# Reviewing a nanobody against a phage glutaredoxin domain-containing protein

The starting design was a 112-residue nanobody (VHH), modelled against a helical face and an adjoining loop of a glutaredoxin domain-containing protein from unclassified Caudoviricetes. All structures and changes in binding described here were predicted by computation, and none was checked by measurement.

Target, possibly a single domain of the protein: MIEVYTSPSCPKCAAIKMYLDAQKVNYLEKSVTVEKFMGELVAQNILTVPVVKYGDKICTGFNKKFLDGVIQDVRCNKNN

Starting nanobody: EVQLVESGGGLVQAGGSLRLSCVASGIIVSLRPMAWYRQPPGNERDWVATIIDEYIKYADSVKGRFTVSRDNAKNTLYLQMNSLEPEDTATYYCWDIDLDIWGQGTLVTVSS

Numbering runs sequentially along each chain and follows no antibody scheme. The binder's CDR2 lay along a target helix, with T50 and K57 against M18, Y55 against A22, and I52 between Y19, F62 and K64. Its D53 formed a salt bridge with target K64, which P33 of CDR1 also touched, along with F62.

In CDR3, W95 covered target P11 and K12, I97 met A15 and F62, D98 rested on F62, and D100 formed a salt bridge with K12. Framework Y37 also touched P11. Each variant was compared with the template, meaning the best design up to that point.

## T50->E

T50->E in CDR2 was predicted to destabilize the complex greatly. The threonine had rested against target M18, whereas the glutamate variant could not be placed on the target with confidence. A longer, charged side chain may be hard to accommodate beside a nonpolar methionine. The template kept T50.

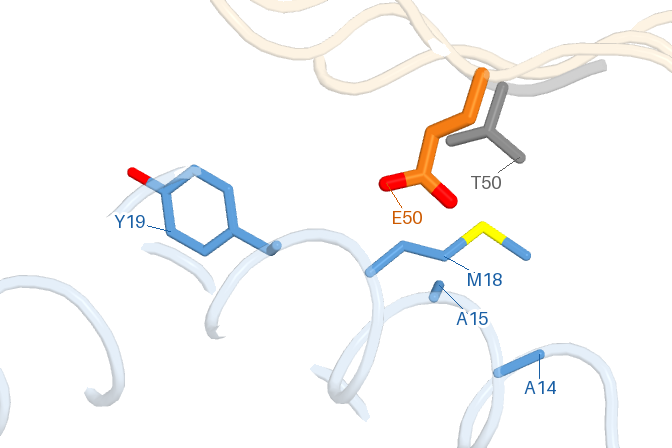
Binder T50->E near target A15, M18 and Y19, with the old side chain in gray, the new one in orange and target residues in blue. In every panel, a dashed line is a polar contact in that particular model; the text follows the consensus of the predictions, so the two can differ.

## D98->E

A large stabilization was predicted for D98->E in CDR3. Aspartate had touched only target F62. Glutamate kept that contact, lay against K64 and formed a hydrogen bond to the K64 backbone, while binder Y55 gained contact with target Y19. The extra methylene probably let the carboxylate reach a backbone partner that aspartate could not. This variant became the template.

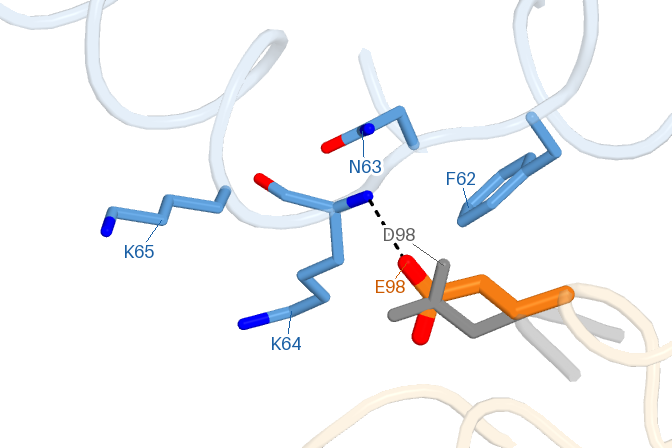
Binder D98->E beside target F62, N63, K64 and K65.

## D100->I

D100->I in CDR3 was predicted to destabilize the complex severely. Aspartate had lain against target K12 and paired with its charge, and with isoleucine no reliable binding arrangement emerged. A hydrocarbon side chain cannot form that salt bridge, which suggests that the pairing helped anchor this end of the interface. D100 stayed.

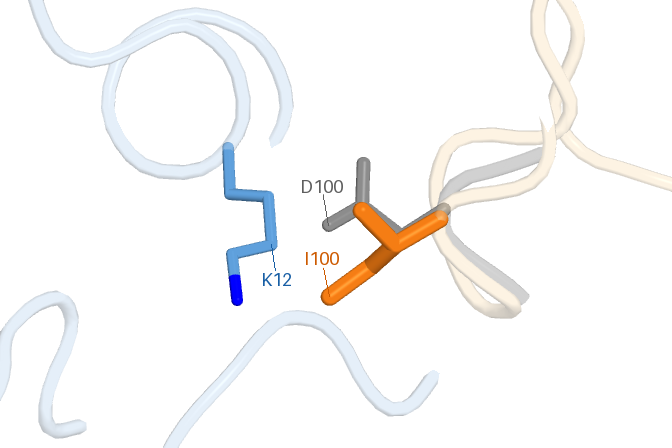
Binder D100->I next to target K12.

## T50->G/I97->V

Together, T50->G in CDR2 and I97->V in CDR3 were predicted to be strongly destabilizing. Glycine only grazed target M18, where threonine had made closer contact, while valine still met A15 and F62 as isoleucine had. Both substitutions removed side-chain volume and may have loosened the fit, but their effects could not be separated. Neither was kept.

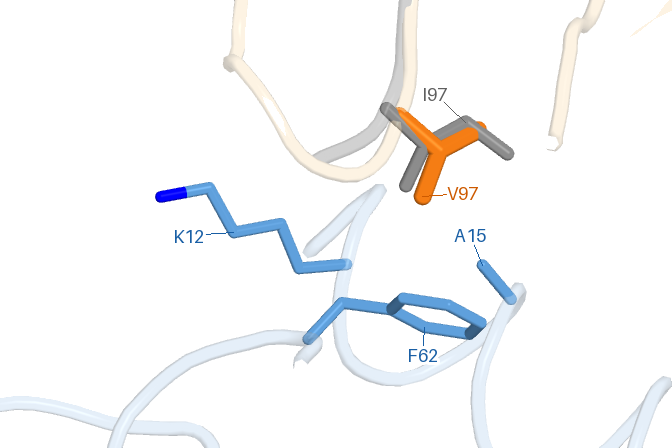
The binder's I97->V substitution with target K12, A15 and F62.

## E98->Y

With E98->Y, the complex was predicted to lose much of its stability. Glutamate had contacted target F62 and K64 and hydrogen-bonded to the K64 backbone, whereas the tyrosine variant had no dependable placement. An aromatic ring might seem a natural partner for F62, but it probably could not reproduce the flexible carboxylate's approach to the backbone. E98 was retained.

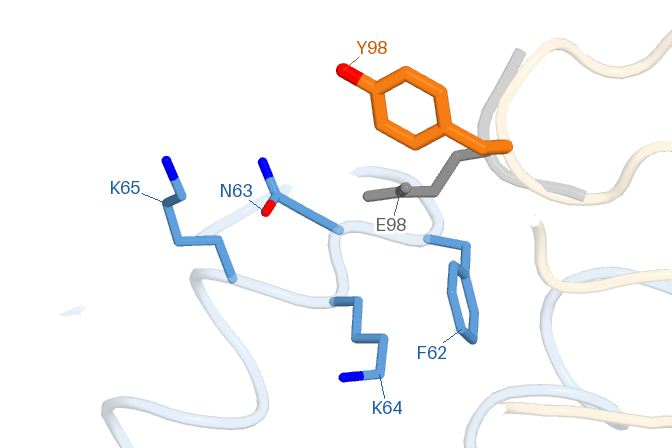
Binder E98->Y alongside target F62, N63, K64 and K65.

## I52->L/Y55->F

The CDR2 pair I52->L/Y55->F was predicted to destabilize the complex markedly. Leucine preserved isoleucine's contacts with target Y19 and F62 but lost K64, as did binder P33. Tyrosine at 55 had spanned target Y19, A22 and Q23, while phenylalanine held only A22.

New framework contacts, from W47 to target M18 and from W102 to P11, did not compensate. The altered branching at 52, the missing hydroxyl at 55, or both may have shifted the fit. The template was unchanged.

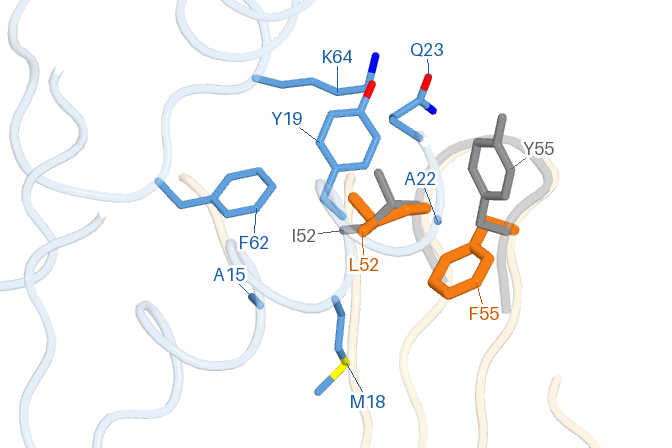
Binder I52->L/Y55->F among target Y19, A22, Q23, F62 and K64.

## D100->E

D100->E was predicted to destabilize the complex. Like aspartate, glutamate lay against target K12 and formed a salt bridge with it, so the contacts did not explain the difference. One possibility is that aspartate already had sufficient reach and the longer chain only added flexibility to restrain. The template kept D100.

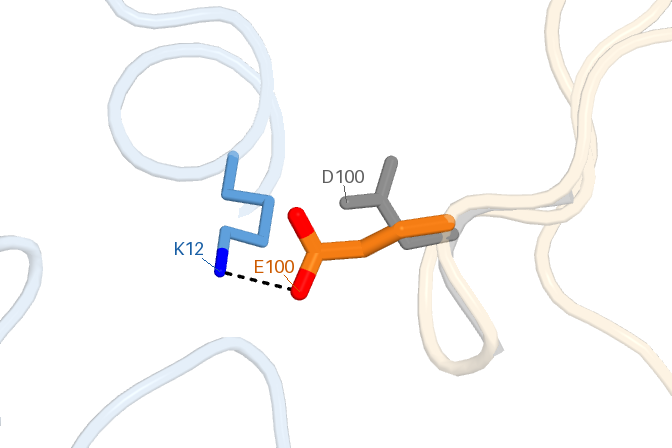
Binder D100->E facing target K12.

## E98->W

The prediction for E98->W was a steep loss of stability. Glutamate's contacts with target F62 and K64 gave way to a model too uncertain to interpret. Tryptophan is bulky and lacks a carboxylate to accept a backbone hydrogen bond, so it may have shared tyrosine's difficulty here. It was not carried forward.

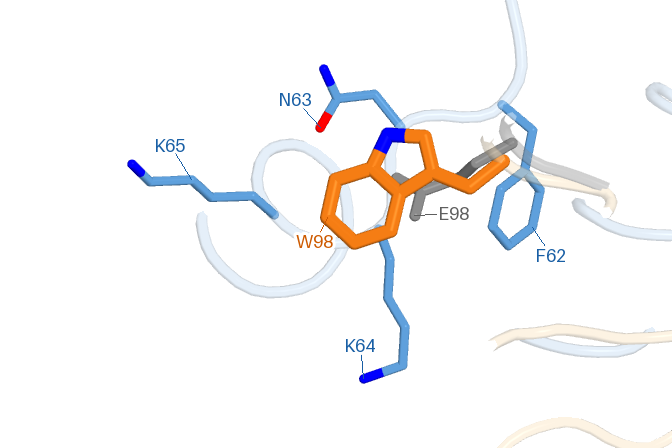
Binder E98->W by the target segment from F62 to K65.

## I56->E/K57->F

I56->E/K57->F in CDR2 was predicted to stabilize the complex. Isoleucine at 56 had only brushed target M18, and glutamate made no lasting target contact. At 57, lysine had touched M18, while phenylalanine covered both M18 and A22. Framework W47 also came against M18, and binder D100 lost its close fit against K12 but kept the salt bridge.

An aromatic ring on this nonpolar patch is a plausible source of the gain, although neither substitution was tried alone. Both entered the template.

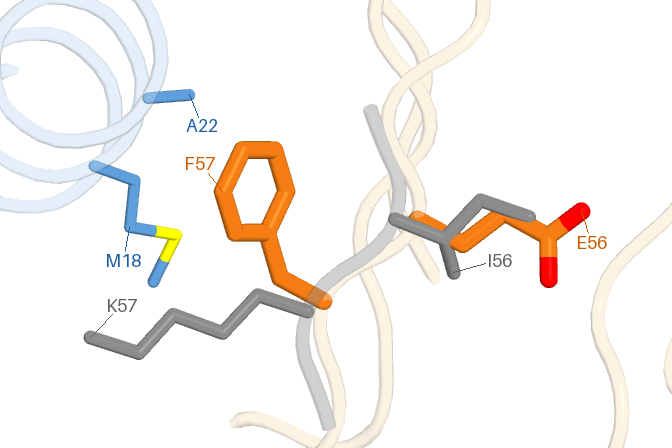
Binder I56->E/K57->F with target M18 and A22.

## Y55->F/F57->Y

Exchanging the CDR2 aromatics through Y55->F/F57->Y was predicted to destabilize the complex substantially. Residue 55 left target Y19 and A22 and merely skimmed Q23, whereas tyrosine at 57 maintained the contacts with M18 and A22. Elsewhere, binder D100 settled back against K12 and E98 lay less closely against K64.

Both variants containing F55 lost its predecessor's contact with Y19, hinting that the tyrosine hydroxyl mattered, though each carried another substitution. The exchange was dropped.

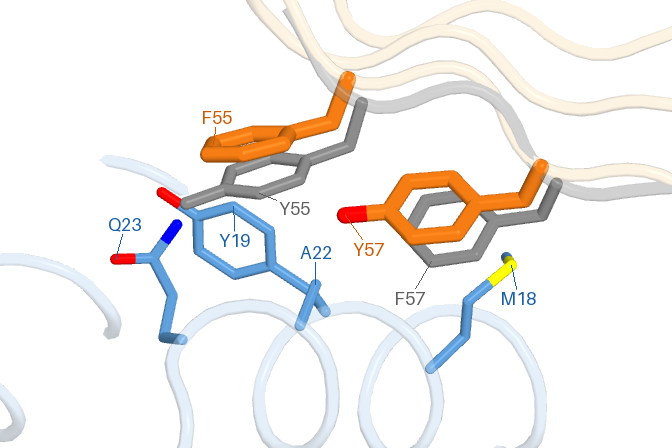
Binder Y55->F/F57->Y along target M18, Y19, A22 and Q23.

## P33->Y/E98->W

Combining P33->Y in CDR1 with E98->W in CDR3 was predicted to be heavily destabilizing. Proline and glutamate had both touched target F62 and K64, and with large rings in their place the binder's position became uncertain. E98->W alone had done the same on an earlier template, so little could be learned about Y33. Neither substitution was adopted.

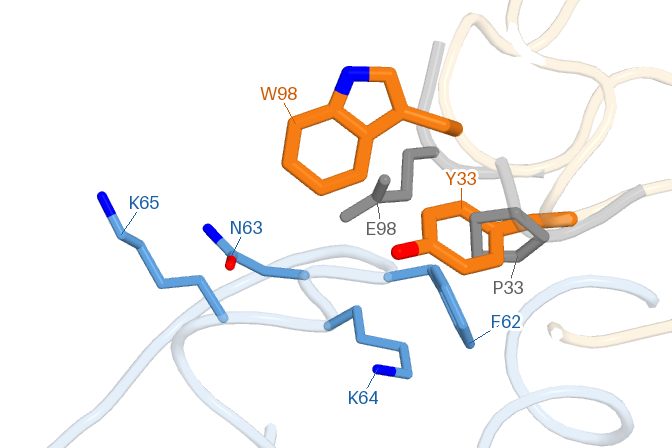
Binder P33->Y/E98->W around target F62, N63, K64 and K65.

## T50->N

T50->N was predicted to leave the stability of the complex about the same. In this template threonine only grazed target M18, and asparagine made similarly light contact with A15 and M18. Binder D100 regained its close fit against K12. Position 50 thus appeared to tolerate another modest, uncharged polar side chain, but with no clear gain the template kept threonine.

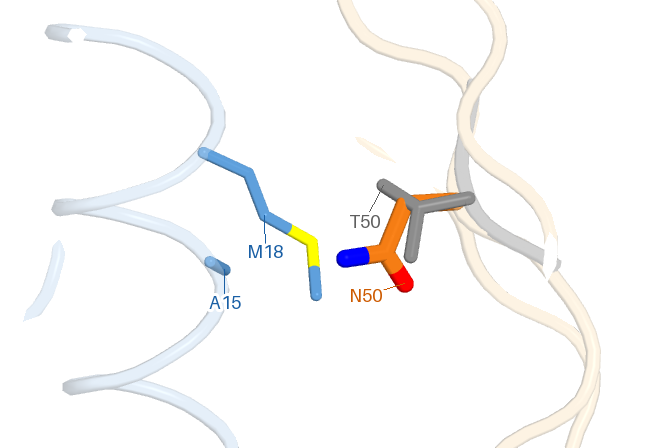
Binder T50->N near target A15 and M18.

## D100->Y

For D100->Y, a large destabilization of the complex was predicted. Tyrosine lay against target K12, but the aspartate's salt bridge was gone, and binder E98 no longer rested against K64. As with isoleucine, the result suggested that an uncharged side chain was a poor replacement for the acid opposite this lysine. D100 remained.

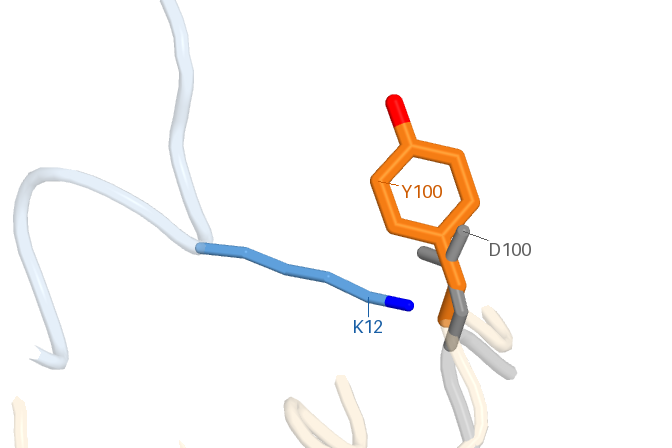
Binder D100->Y beside target K12.

## E98->Y on the E56/F57 template

On the template carrying E56 and F57, E98->Y was predicted to destabilize the complex sharply. Glutamate had met target F62 and K64 and bonded to the K64 backbone, while tyrosine once more left the binding arrangement unresolved. The revised CDR2 evidently could not make up for the change at 98, and glutamate stayed.

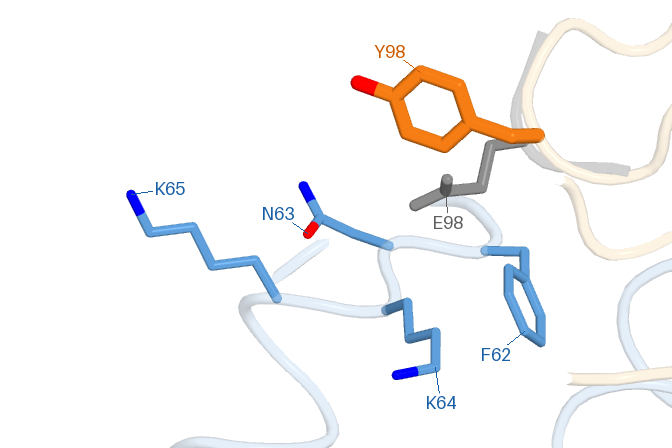
Binder E98->Y with target F62, N63, K64 and K65.

## P33->A/I97->L

P33->A in CDR1 together with I97->L in CDR3 was predicted to cause a major loss of stability. Alanine kept proline's contact with target F62 but not with K64, and leucine met A15 and F62 as isoleucine had. Binder E98 gained contact with N63, and D100 with K12.

These modest changes did not account for so large an effect. Leucine's different branching might have fitted less well, but neither substitution was isolated. Both were set aside.

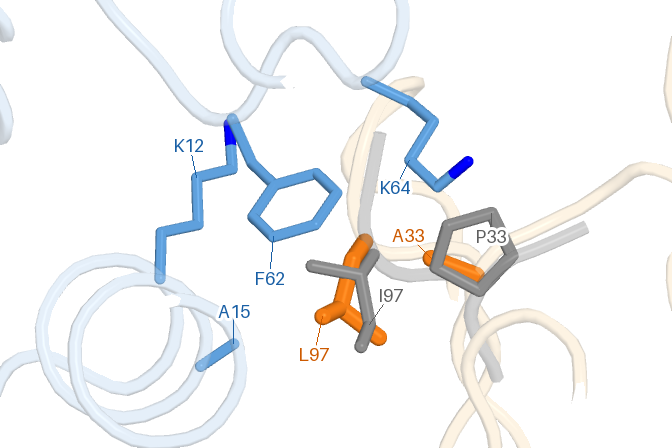
Binder P33->A/I97->L among target K12, A15, F62 and K64.

## P33->S

P33->S in CDR1 was predicted to stabilize the complex. Serine retained proline's contact with target F62 and gave up the one with K64. Binder E98 shifted from lying against K64 to lying against N63, while keeping its hydrogen bond to the K64 backbone.

The contacts offered no clear reason for the gain, though removing proline's ring may have let the loops settle differently. The result also suggested that losing the contact between position 33 and K64 was not what had hurt the alanine variant. S33 was carried forward.

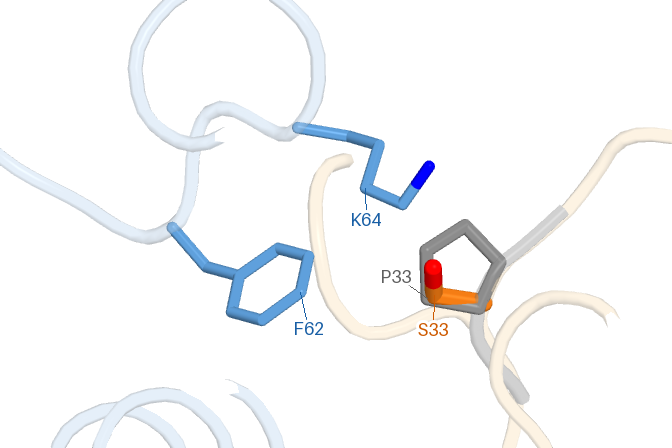
Binder P33->S next to target F62 and K64.

## The resulting design

The best design combined P33->S/I56->E/K57->F/D98->E. It was predicted to form a far more stable complex than the starting nanobody, and its interface was modelled with confidence.

Final nanobody: EVQLVESGGGLVQAGGSLRLSCVASGIIVSLRSMAWYRQPPGNERDWVATIIDEYEFYADSVKGRFTVSRDNAKNTLYLQMNSLEPEDTATYYCWDIELDIWGQGTLVTVSS

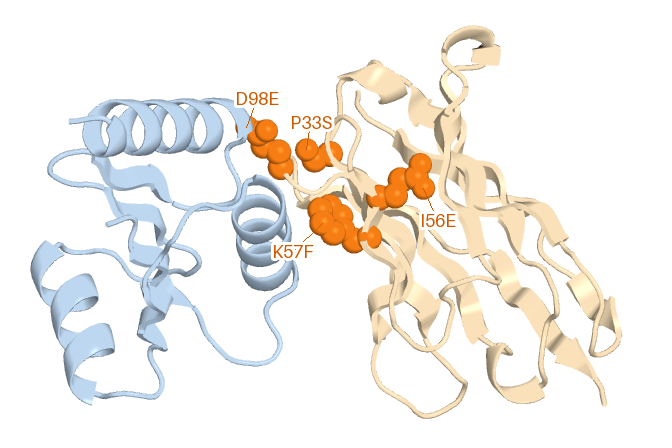
The whole final complex, with the target in pale blue, the binder in pale orange and the side chains that differ from the start as orange spheres.

## What the predictions favor against this target

The predictions favored acidic binder residues of particular lengths. Glutamate at 98 reached the backbone of target K64, while the shorter aspartate at 100 best suited K12. Aromatics at 98 and uncharged residues at 100 were strongly disfavored, and even glutamate at 100 was predicted to cost stability.

Across target A15, M18, Y19, A22 and F62, the models favored nonpolar and aromatic cover from binder I52, Y55, F57 and I97, with W47 supporting the contact at M18. Conservative replacements at those first four positions fared poorly, and F57 arrived alongside E56, but all of this evidence came from paired substitutions. At 33, serine was preferred to proline. Position 50 accepted threonine or asparagine, while glutamate was disfavored, as was glycine when paired with V97.

Binder Y37 and W95 covered target P11, with W95 also touching K12. Binder D53 formed a salt bridge with K64 and a hydrogen bond to Y19, although it sat near the like charge of target D68. These positions were never varied, so the predictions supported their place in the interface without showing whether other side chains would serve better.